Engineer: The site on this Impact N-terminal domain-containing protein, from the FCB group, mixes greasy side chains with charged ones. How does a minibinder cover the former without stranding the latter away from water?

Target: MKETVSGTPVLEKQSRFLACGTPFSSGDDPKELTGLLSKQYRLKKASHLSWAVRLSNGTEVKNDGGESGSGRCILDVMREMDVENCLVLVARWYGGKHLGGLRFRIYRRTTAELISSFSSPL

Starting binder: QPNYKIKYYIYAIRQYPIYLGLAERLAGAGPGSPEAEELRAKVEEKGLFTPEEIIRIREELIRELQ

In silico complex, binder last:
Amino acid sequence: MKETVSGTPVLEKQSRFLACGTPFSSGDDPKELTGLLSKQYRLKKASHLSWAVRLSNGTEVKNDGGESGSGRCILDVMREMDVENCLVLVARWYGGKHLGGLRFRIYRRTTAELISSFSSPL
Amino acid sequence: QPNYKIKYYIYAIRQYPIYLGLAERLAGAGPGSPEAEELRAKVEEKGLFTPEEIIRIREELIRELQ
Repeated sequence: MKETVSGTPVLEKQSRFLACGTPFSSGDDPKELTGLLSKQYRLKKASHLSWAVRLSNGTEVKNDGGESGSGRCILDVMREMDVENCLVLVARWYGGKHLGGLRFRIYRRTTAELISSFSSPL
Repeated sequence: QPNYKIKYYIYAIRQYPIYLGLAERLAGAGPGSPEAEELRAKVEEKGLFTPEEIIRIREELIRELQ
């Protein structure tokens, strides 16, 4: 069973964000691991499940989960912090108010804060 | 072995020059101008940390590297 981690939820203008992650190796299926995280952290009702994977062999995969640009935000932070062999997922629940560009700051910051909590490589 | 806390501090500090530059341009553009609104949008998109947070993070990084 793969270990999972989650960050501190972010509340902004009634929207809620939660970053979480799990180890990811070559040959793993993103659908299975995003499903694992969704069950573990009760993400079923999230409006968006955005995620990214970065592998040491150079492979990078991202998914916006219906919020254009969000997967790139996650991937960019993983690149800057040199995180590999990990899937990071950020769940968002709509609060009914538009965040505009602020949403991308939140995706980036919640990803960076999650990664900062890693005690060792996953 | 990478220390992810140190990587976070380095990531945060690298944002400061961009944030400072955007804030300086915003200060010079005049309130309510189209240029000021454009700069505000860029600051909102890019500014992950306040200058005060950056100063604190820099001090924490220095302690971690000693």

Analyst: Every structure and every change in binding here is a prediction, not a measurement. The starting binder has no reliable placement on the target. It is the first parent, meaning the best design so far, against which a candidate is compared.

Engineer: What does Y8Q/E44H do to the binder?

Analyst: Tyr8 in helix 1 and Glu44 in helix 2 have no assignable contacts. The pair is predicted to be harmful. Placement stays uncertain, so contacts cannot say why.

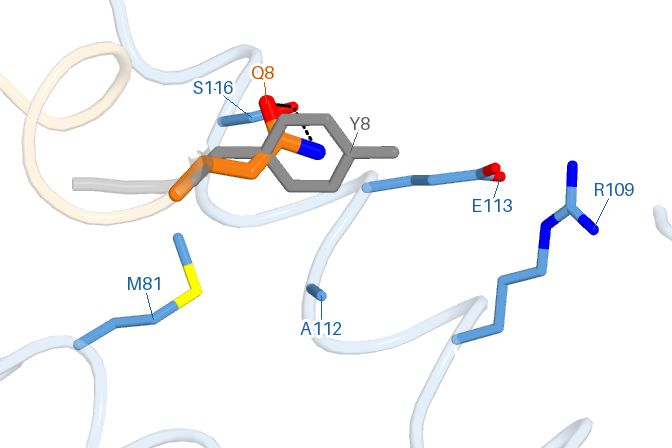
Y8Q, old side chain gray and new orange, with target residues including Met81, Ala112 and Glu113 in blue. In every panel, a dashed line is a polar contact in that particular model; the description keeps to bonds found in a majority of the models.

Engineer: And K7R/Y8H/F49Q?

Analyst: Binder Lys7, Tyr8 and loop residue Phe49 likewise lack known partners. The modelled interface deteriorates, again without a dependable structure to explain it.

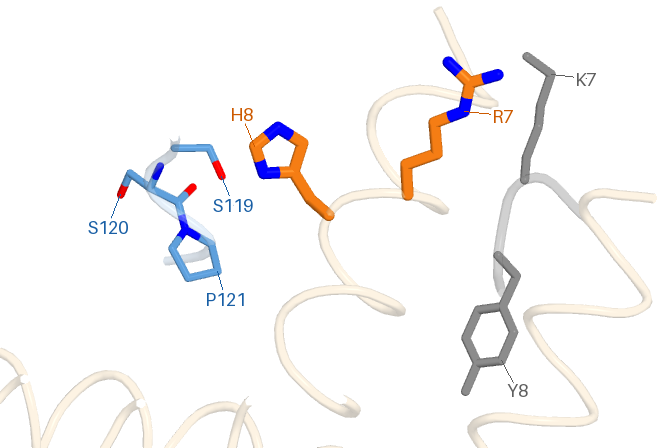
Y8H and K7R with target Ser119, Ser120 and Pro121, the old binder overlaid on the new pose.

Engineer: What about Y4E/K7Q/Y8F?

Analyst: All three sit in helix 1, their partners undefined. This combination is predicted to be harmful, and the binder remains unplaced.

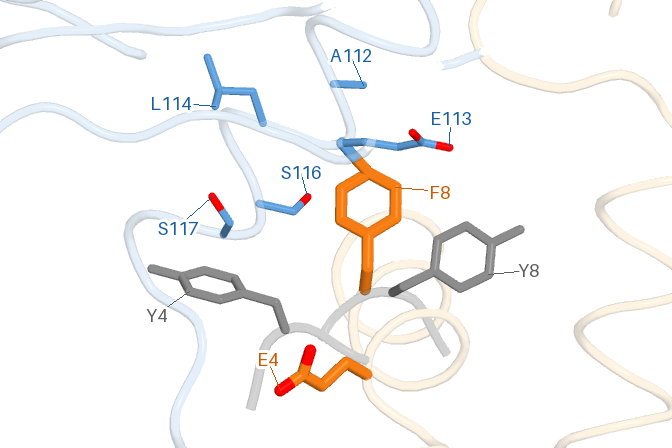
Y8F and Y4E with target Ala112, Glu113 and Ser116, the old binder overlaid on the new pose.

Engineer: How does Y8F/R14K/G47W fare?

Analyst: Tyr8 and Arg14 in helix 1 and Gly47 in a loop have no established contacts. The modelled interface improves greatly, and this becomes the parent. Phe8 lies against target Met81, Ala112, Glu113 and Ser116. Trp47 rests on target Arg105 and hydrogen-bonds to it through its own backbone, while Lys14 has no lasting partner. Shedding a hydroxyl may make position 8 easier to bury, but no single substitution can take the credit.

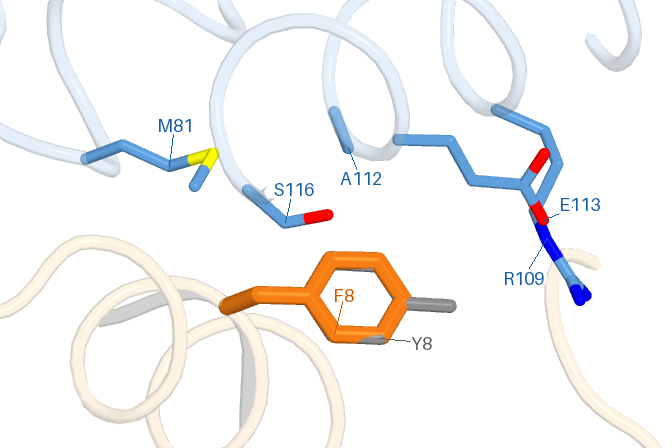
Y8F with target Met81, Ala112, Glu113 and Ser116.

Engineer: What happens with N3S/K46Y?

Analyst: Loop residue Asn3 touches nothing consistently, and Lys46 in helix 2 sits near the like-charged target Arg108. The pair is predicted to be helpful and is carried forward. Ser3 stays unengaged, while Tyr46 leans on Arg108 and hydrogen-bonds to it, plausibly replacing repulsion with attraction. Binder Lys7 and Glu44 also gain contact with target Met81 and Leu102, respectively.

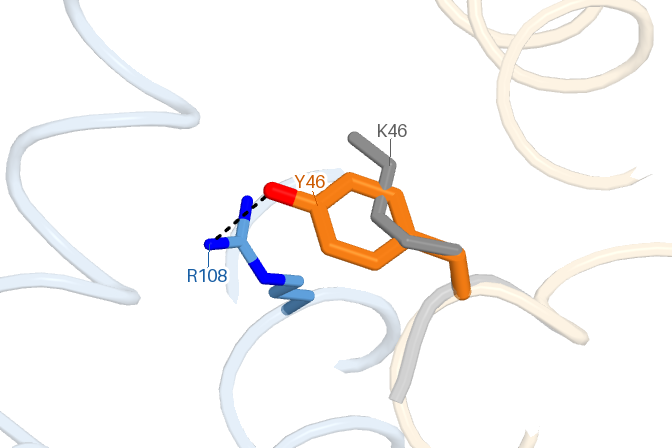
K46Y with target Arg108.

Engineer: And Y11M/E44T?

Analyst: Tyr11 in helix 1 covers target Val77, Glu80, Met81 and Ala112. Glu44 touches target Gly101 and Leu102, hydrogen-bonding to the Gly101 backbone and, through its own backbone, to Arg105. The modelled interface deteriorates sharply. Met11 keeps only Glu80 and Met81, and Thr44 merely touches Gly101. Lost ring surface and lost hydrogen bonds may both contribute.

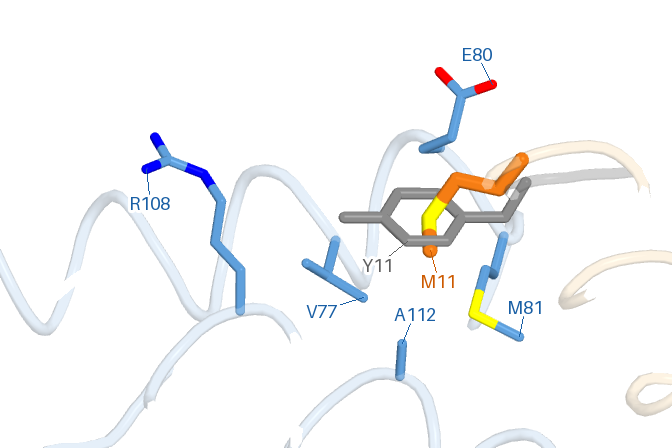
Y11M with target Val77, Glu80, Met81 and Ala112.

Engineer: What of K7R/R40K/W47G?

Analyst: Lys7 hydrogen-bonds to the target backbone at Met81 and Asp82, Arg40 in helix 2 has no stable partner, and Trp47 meets target Arg105. This candidate is predicted to be very harmful. It has no reliable placement, so contacts cannot identify the cause.

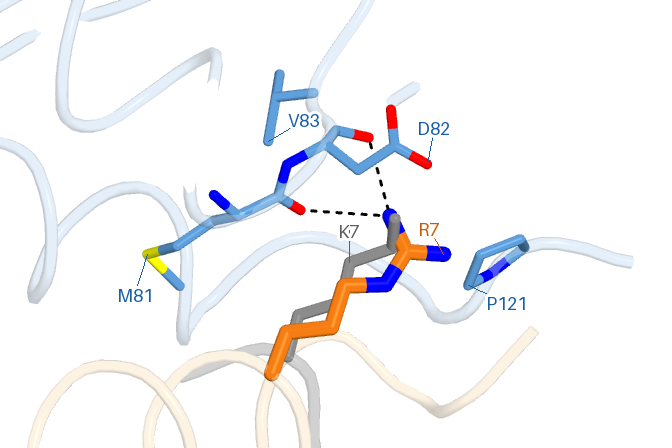
K7R with target Met81, Asp82, Val83 and Pro121.

Engineer: And K7R/E64A?

Analyst: Lys7 holds those same backbone groups, while Glu64 in helix 3 makes no lasting target contact. The pair is predicted to be harmless, and the parent stays. Arg7 keeps both hydrogen bonds, probably because it too is a long, positively charged donor.

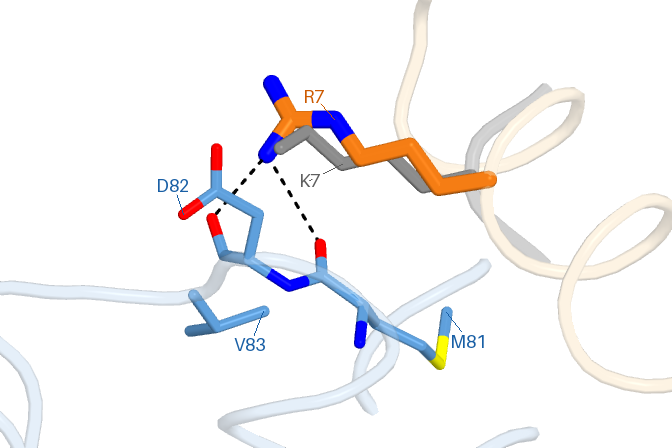
K7R with target Met81, Asp82 and Val83.

Engineer: What does Y4L/E45R/L48S do?

Analyst: Tyr4 hydrogen-bonds to the target's Met1 backbone and nestles among Val83, Ile115, Ser116, Phe118 and Ser120. Glu45 in helix 2 forms salt bridges with target Arg72 and Arg108, and loop residue Leu48 lies along target Arg105 and Arg108. The modelled interface deteriorates severely, and placement becomes uncertain. A positive charge facing arginines is a likely cause, though both smaller side chains could also matter.

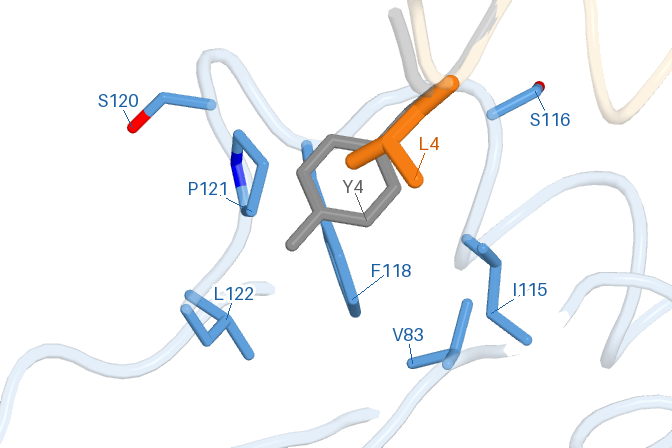
Y4L with target Val83, Ile115, Phe118 and Ser120.

Engineer: How about K7R/W47G?

Analyst: Lys7 binds the target backbone, and Trp47 covers target Arg105. The modelled interface is essentially unchanged, and the parent stays. Arg7 keeps the hydrogen bonds, and Gly47 retains the backbone bond to Arg105, so the indole looks dispensable. This implicates R40K in the earlier K7R/R40K/W47G result, although no target contact explains that.

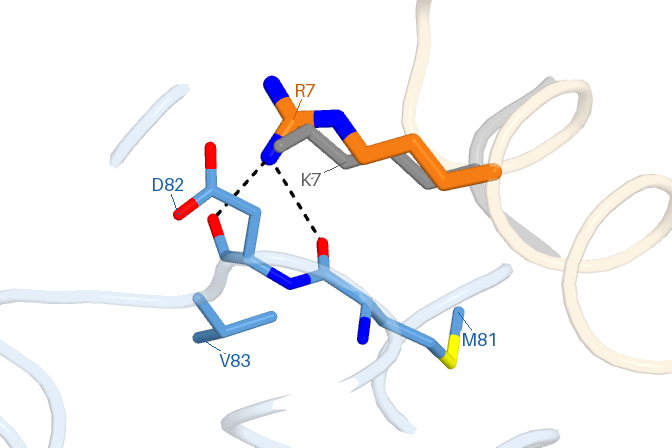
K7R with target Met81, Asp82 and Val83.

Engineer: And E44L/E45Q?

Analyst: Glu44 hydrogen-bonds to target Gly101, while Glu45 pairs with target Arg72 and Arg108 and touches Phe104. The substitutions are predicted to be strongly harmful. Leu44 only touches Gly101, Gln45 only Arg108, and binder Tyr46 loses its hold on Arg108. This basic patch seems to favor negative charge, though the two effects cannot be separated.

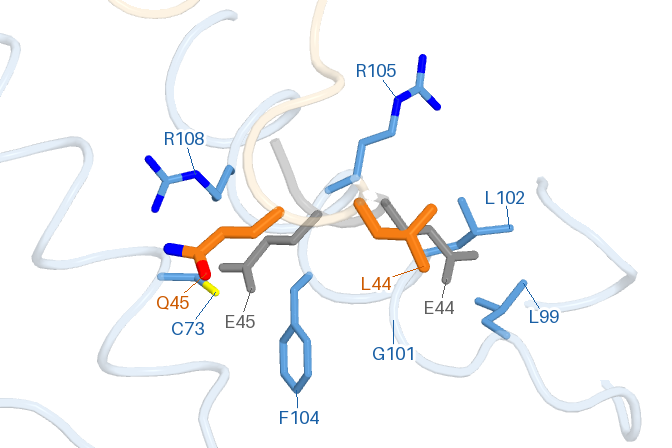
E45Q and E44L with target Gly101, Phe104, Arg105 and Arg108.

Engineer: What comes of P2L/W47G?

Analyst: Loop residue Pro2 has no regular partner, and Trp47 rests on target Arg105. The pair is predicted to be harmless, but is not carried forward. Leu2 stays unengaged, and Gly47 again keeps the backbone bond, which needs no side chain.

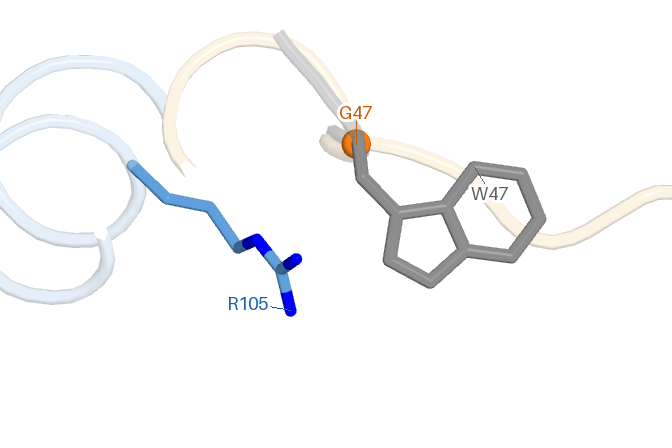
W47G with target Arg105.

Engineer: And G30E/W47G/E59P?

Analyst: Of these, only Trp47 steadily touches the target, with Gly30 in a loop and Glu59 in helix 3. The modelled interface deteriorates greatly, leaving no trustworthy placement. Since W47G is tolerated elsewhere, the fold may be the problem: proline disrupts helices, and loops can depend on glycine's flexibility.

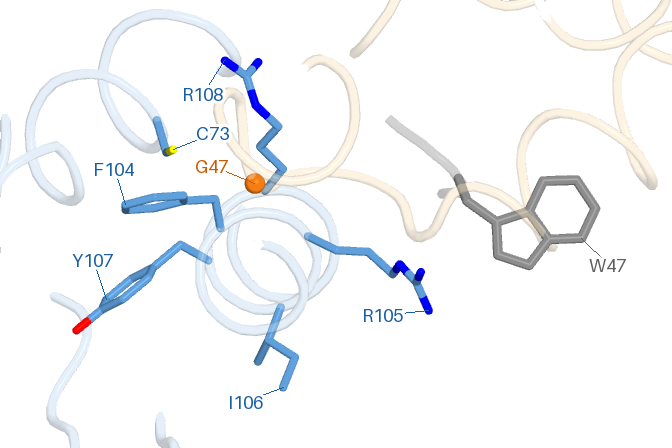
W47G with target Phe104, Arg105 and Arg108, the candidate overlaid on the parent's pose.

Engineer: What about K7F/E44R/E45K?

Analyst: Lys7 and Glu44 bond to the target backbone, and Glu45 to two target arginines. This is predicted to be highly harmful, and the binder cannot be placed reliably. Phenylalanine's side chain cannot donate hydrogen bonds, and the two charge reversals probably repel the arginines.

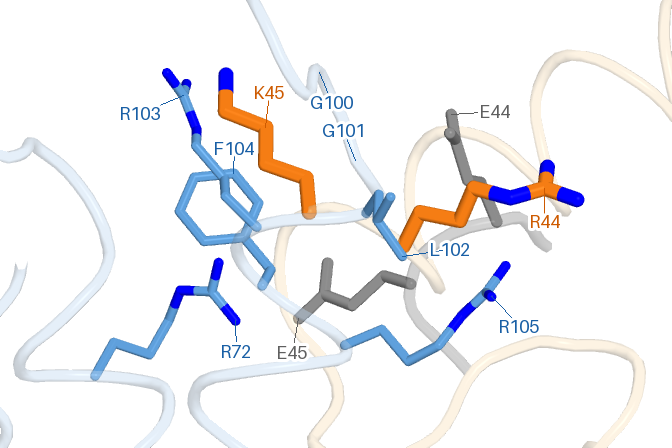
E45K and E44R with target Arg72, Gly101 and Arg105, the candidate overlaid on the parent's pose.

Engineer: How does Y4D/F8L fare?

Analyst: Tyr4 occupies the patch around target Val83, Ile115 and Phe118, while Phe8 covers target Ala112, Glu113 and Ser116. The modelled interface deteriorates sharply. Asp4 reaches only Ser116, and Leu8 loses Glu113. A short, charged side chain probably suits that greasy patch poorly, though F8L may share the blame.

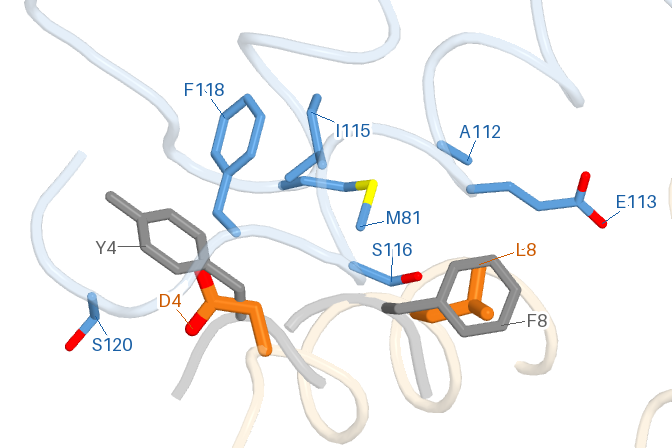
Y4D and F8L with target Ala112, Ile115, Ser116 and Phe118.

Engineer: And Y11I/Y46Q?

Analyst: Tyr11 spans target Val77, Glu80, Met81 and Ala112, and Tyr46 holds target Arg108. The pair is predicted to be very harmful. Ile11 loses Val77 and Ala112, Gln46 only grazes Arg108, and binder Tyr4, Lys7 and Glu44 each lose hydrogen bonding to the target backbone. The rings may help seat the wider interface.

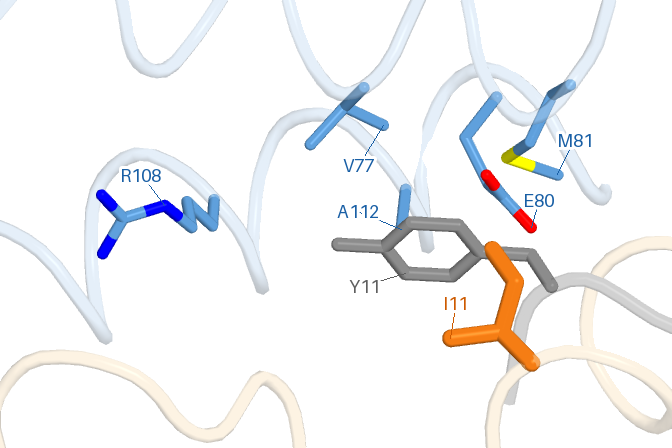
Y11I with target Val77, Glu80, Met81 and Ala112.

Engineer: Which design is best overall?

Analyst: The one carrying N3S/Y8F/R14K/K46Y/G47W. Its interface is confidently modelled and predicted to be far better than the start's.

Final binder: QPSYKIKFYIYAIKQYPIYLGLAERLAGAGPGSPEAEELRAKVEEYWLFTPEEIIRIREELIRELQ

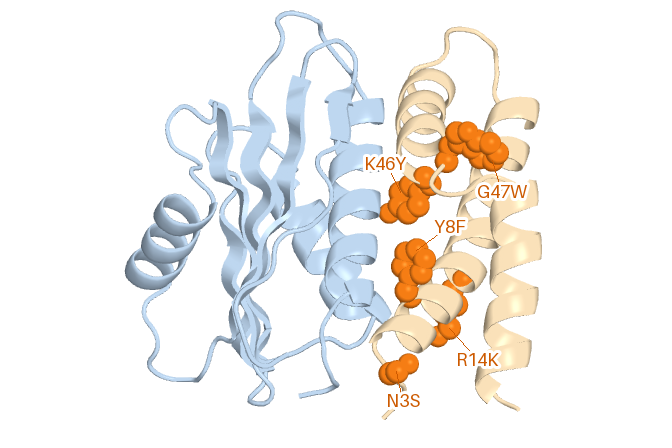
The final complex, target pale blue and binder pale orange, with side chains that differ from the start as orange spheres.

Engineer: So what does this target want from a binder?

Analyst: The predictions favor aromatic side chains at binder positions 4, 8 and 11, covering the surface around target Met81, Ala112 and Ile115, with lysine or arginine at position 7 to bond to the target backbone. Facing the target's arginine-rich patch, they favor Glu44 for hydrogen bonding, Glu45 for salt bridges and tyrosine over lysine at 46. Position 47 seems to work mainly through its backbone. Binder Leu48, Phe49 and Glu53 also engage target Arg109, though none is tested alone.

The predictions disfavor shrinking the helix 1 rings, neutralizing or reversing the acidic pair, and assuming that positions outside the interface are free to change. Because the substitutions come in groups, these preferences are firmer as a pattern than at any single position.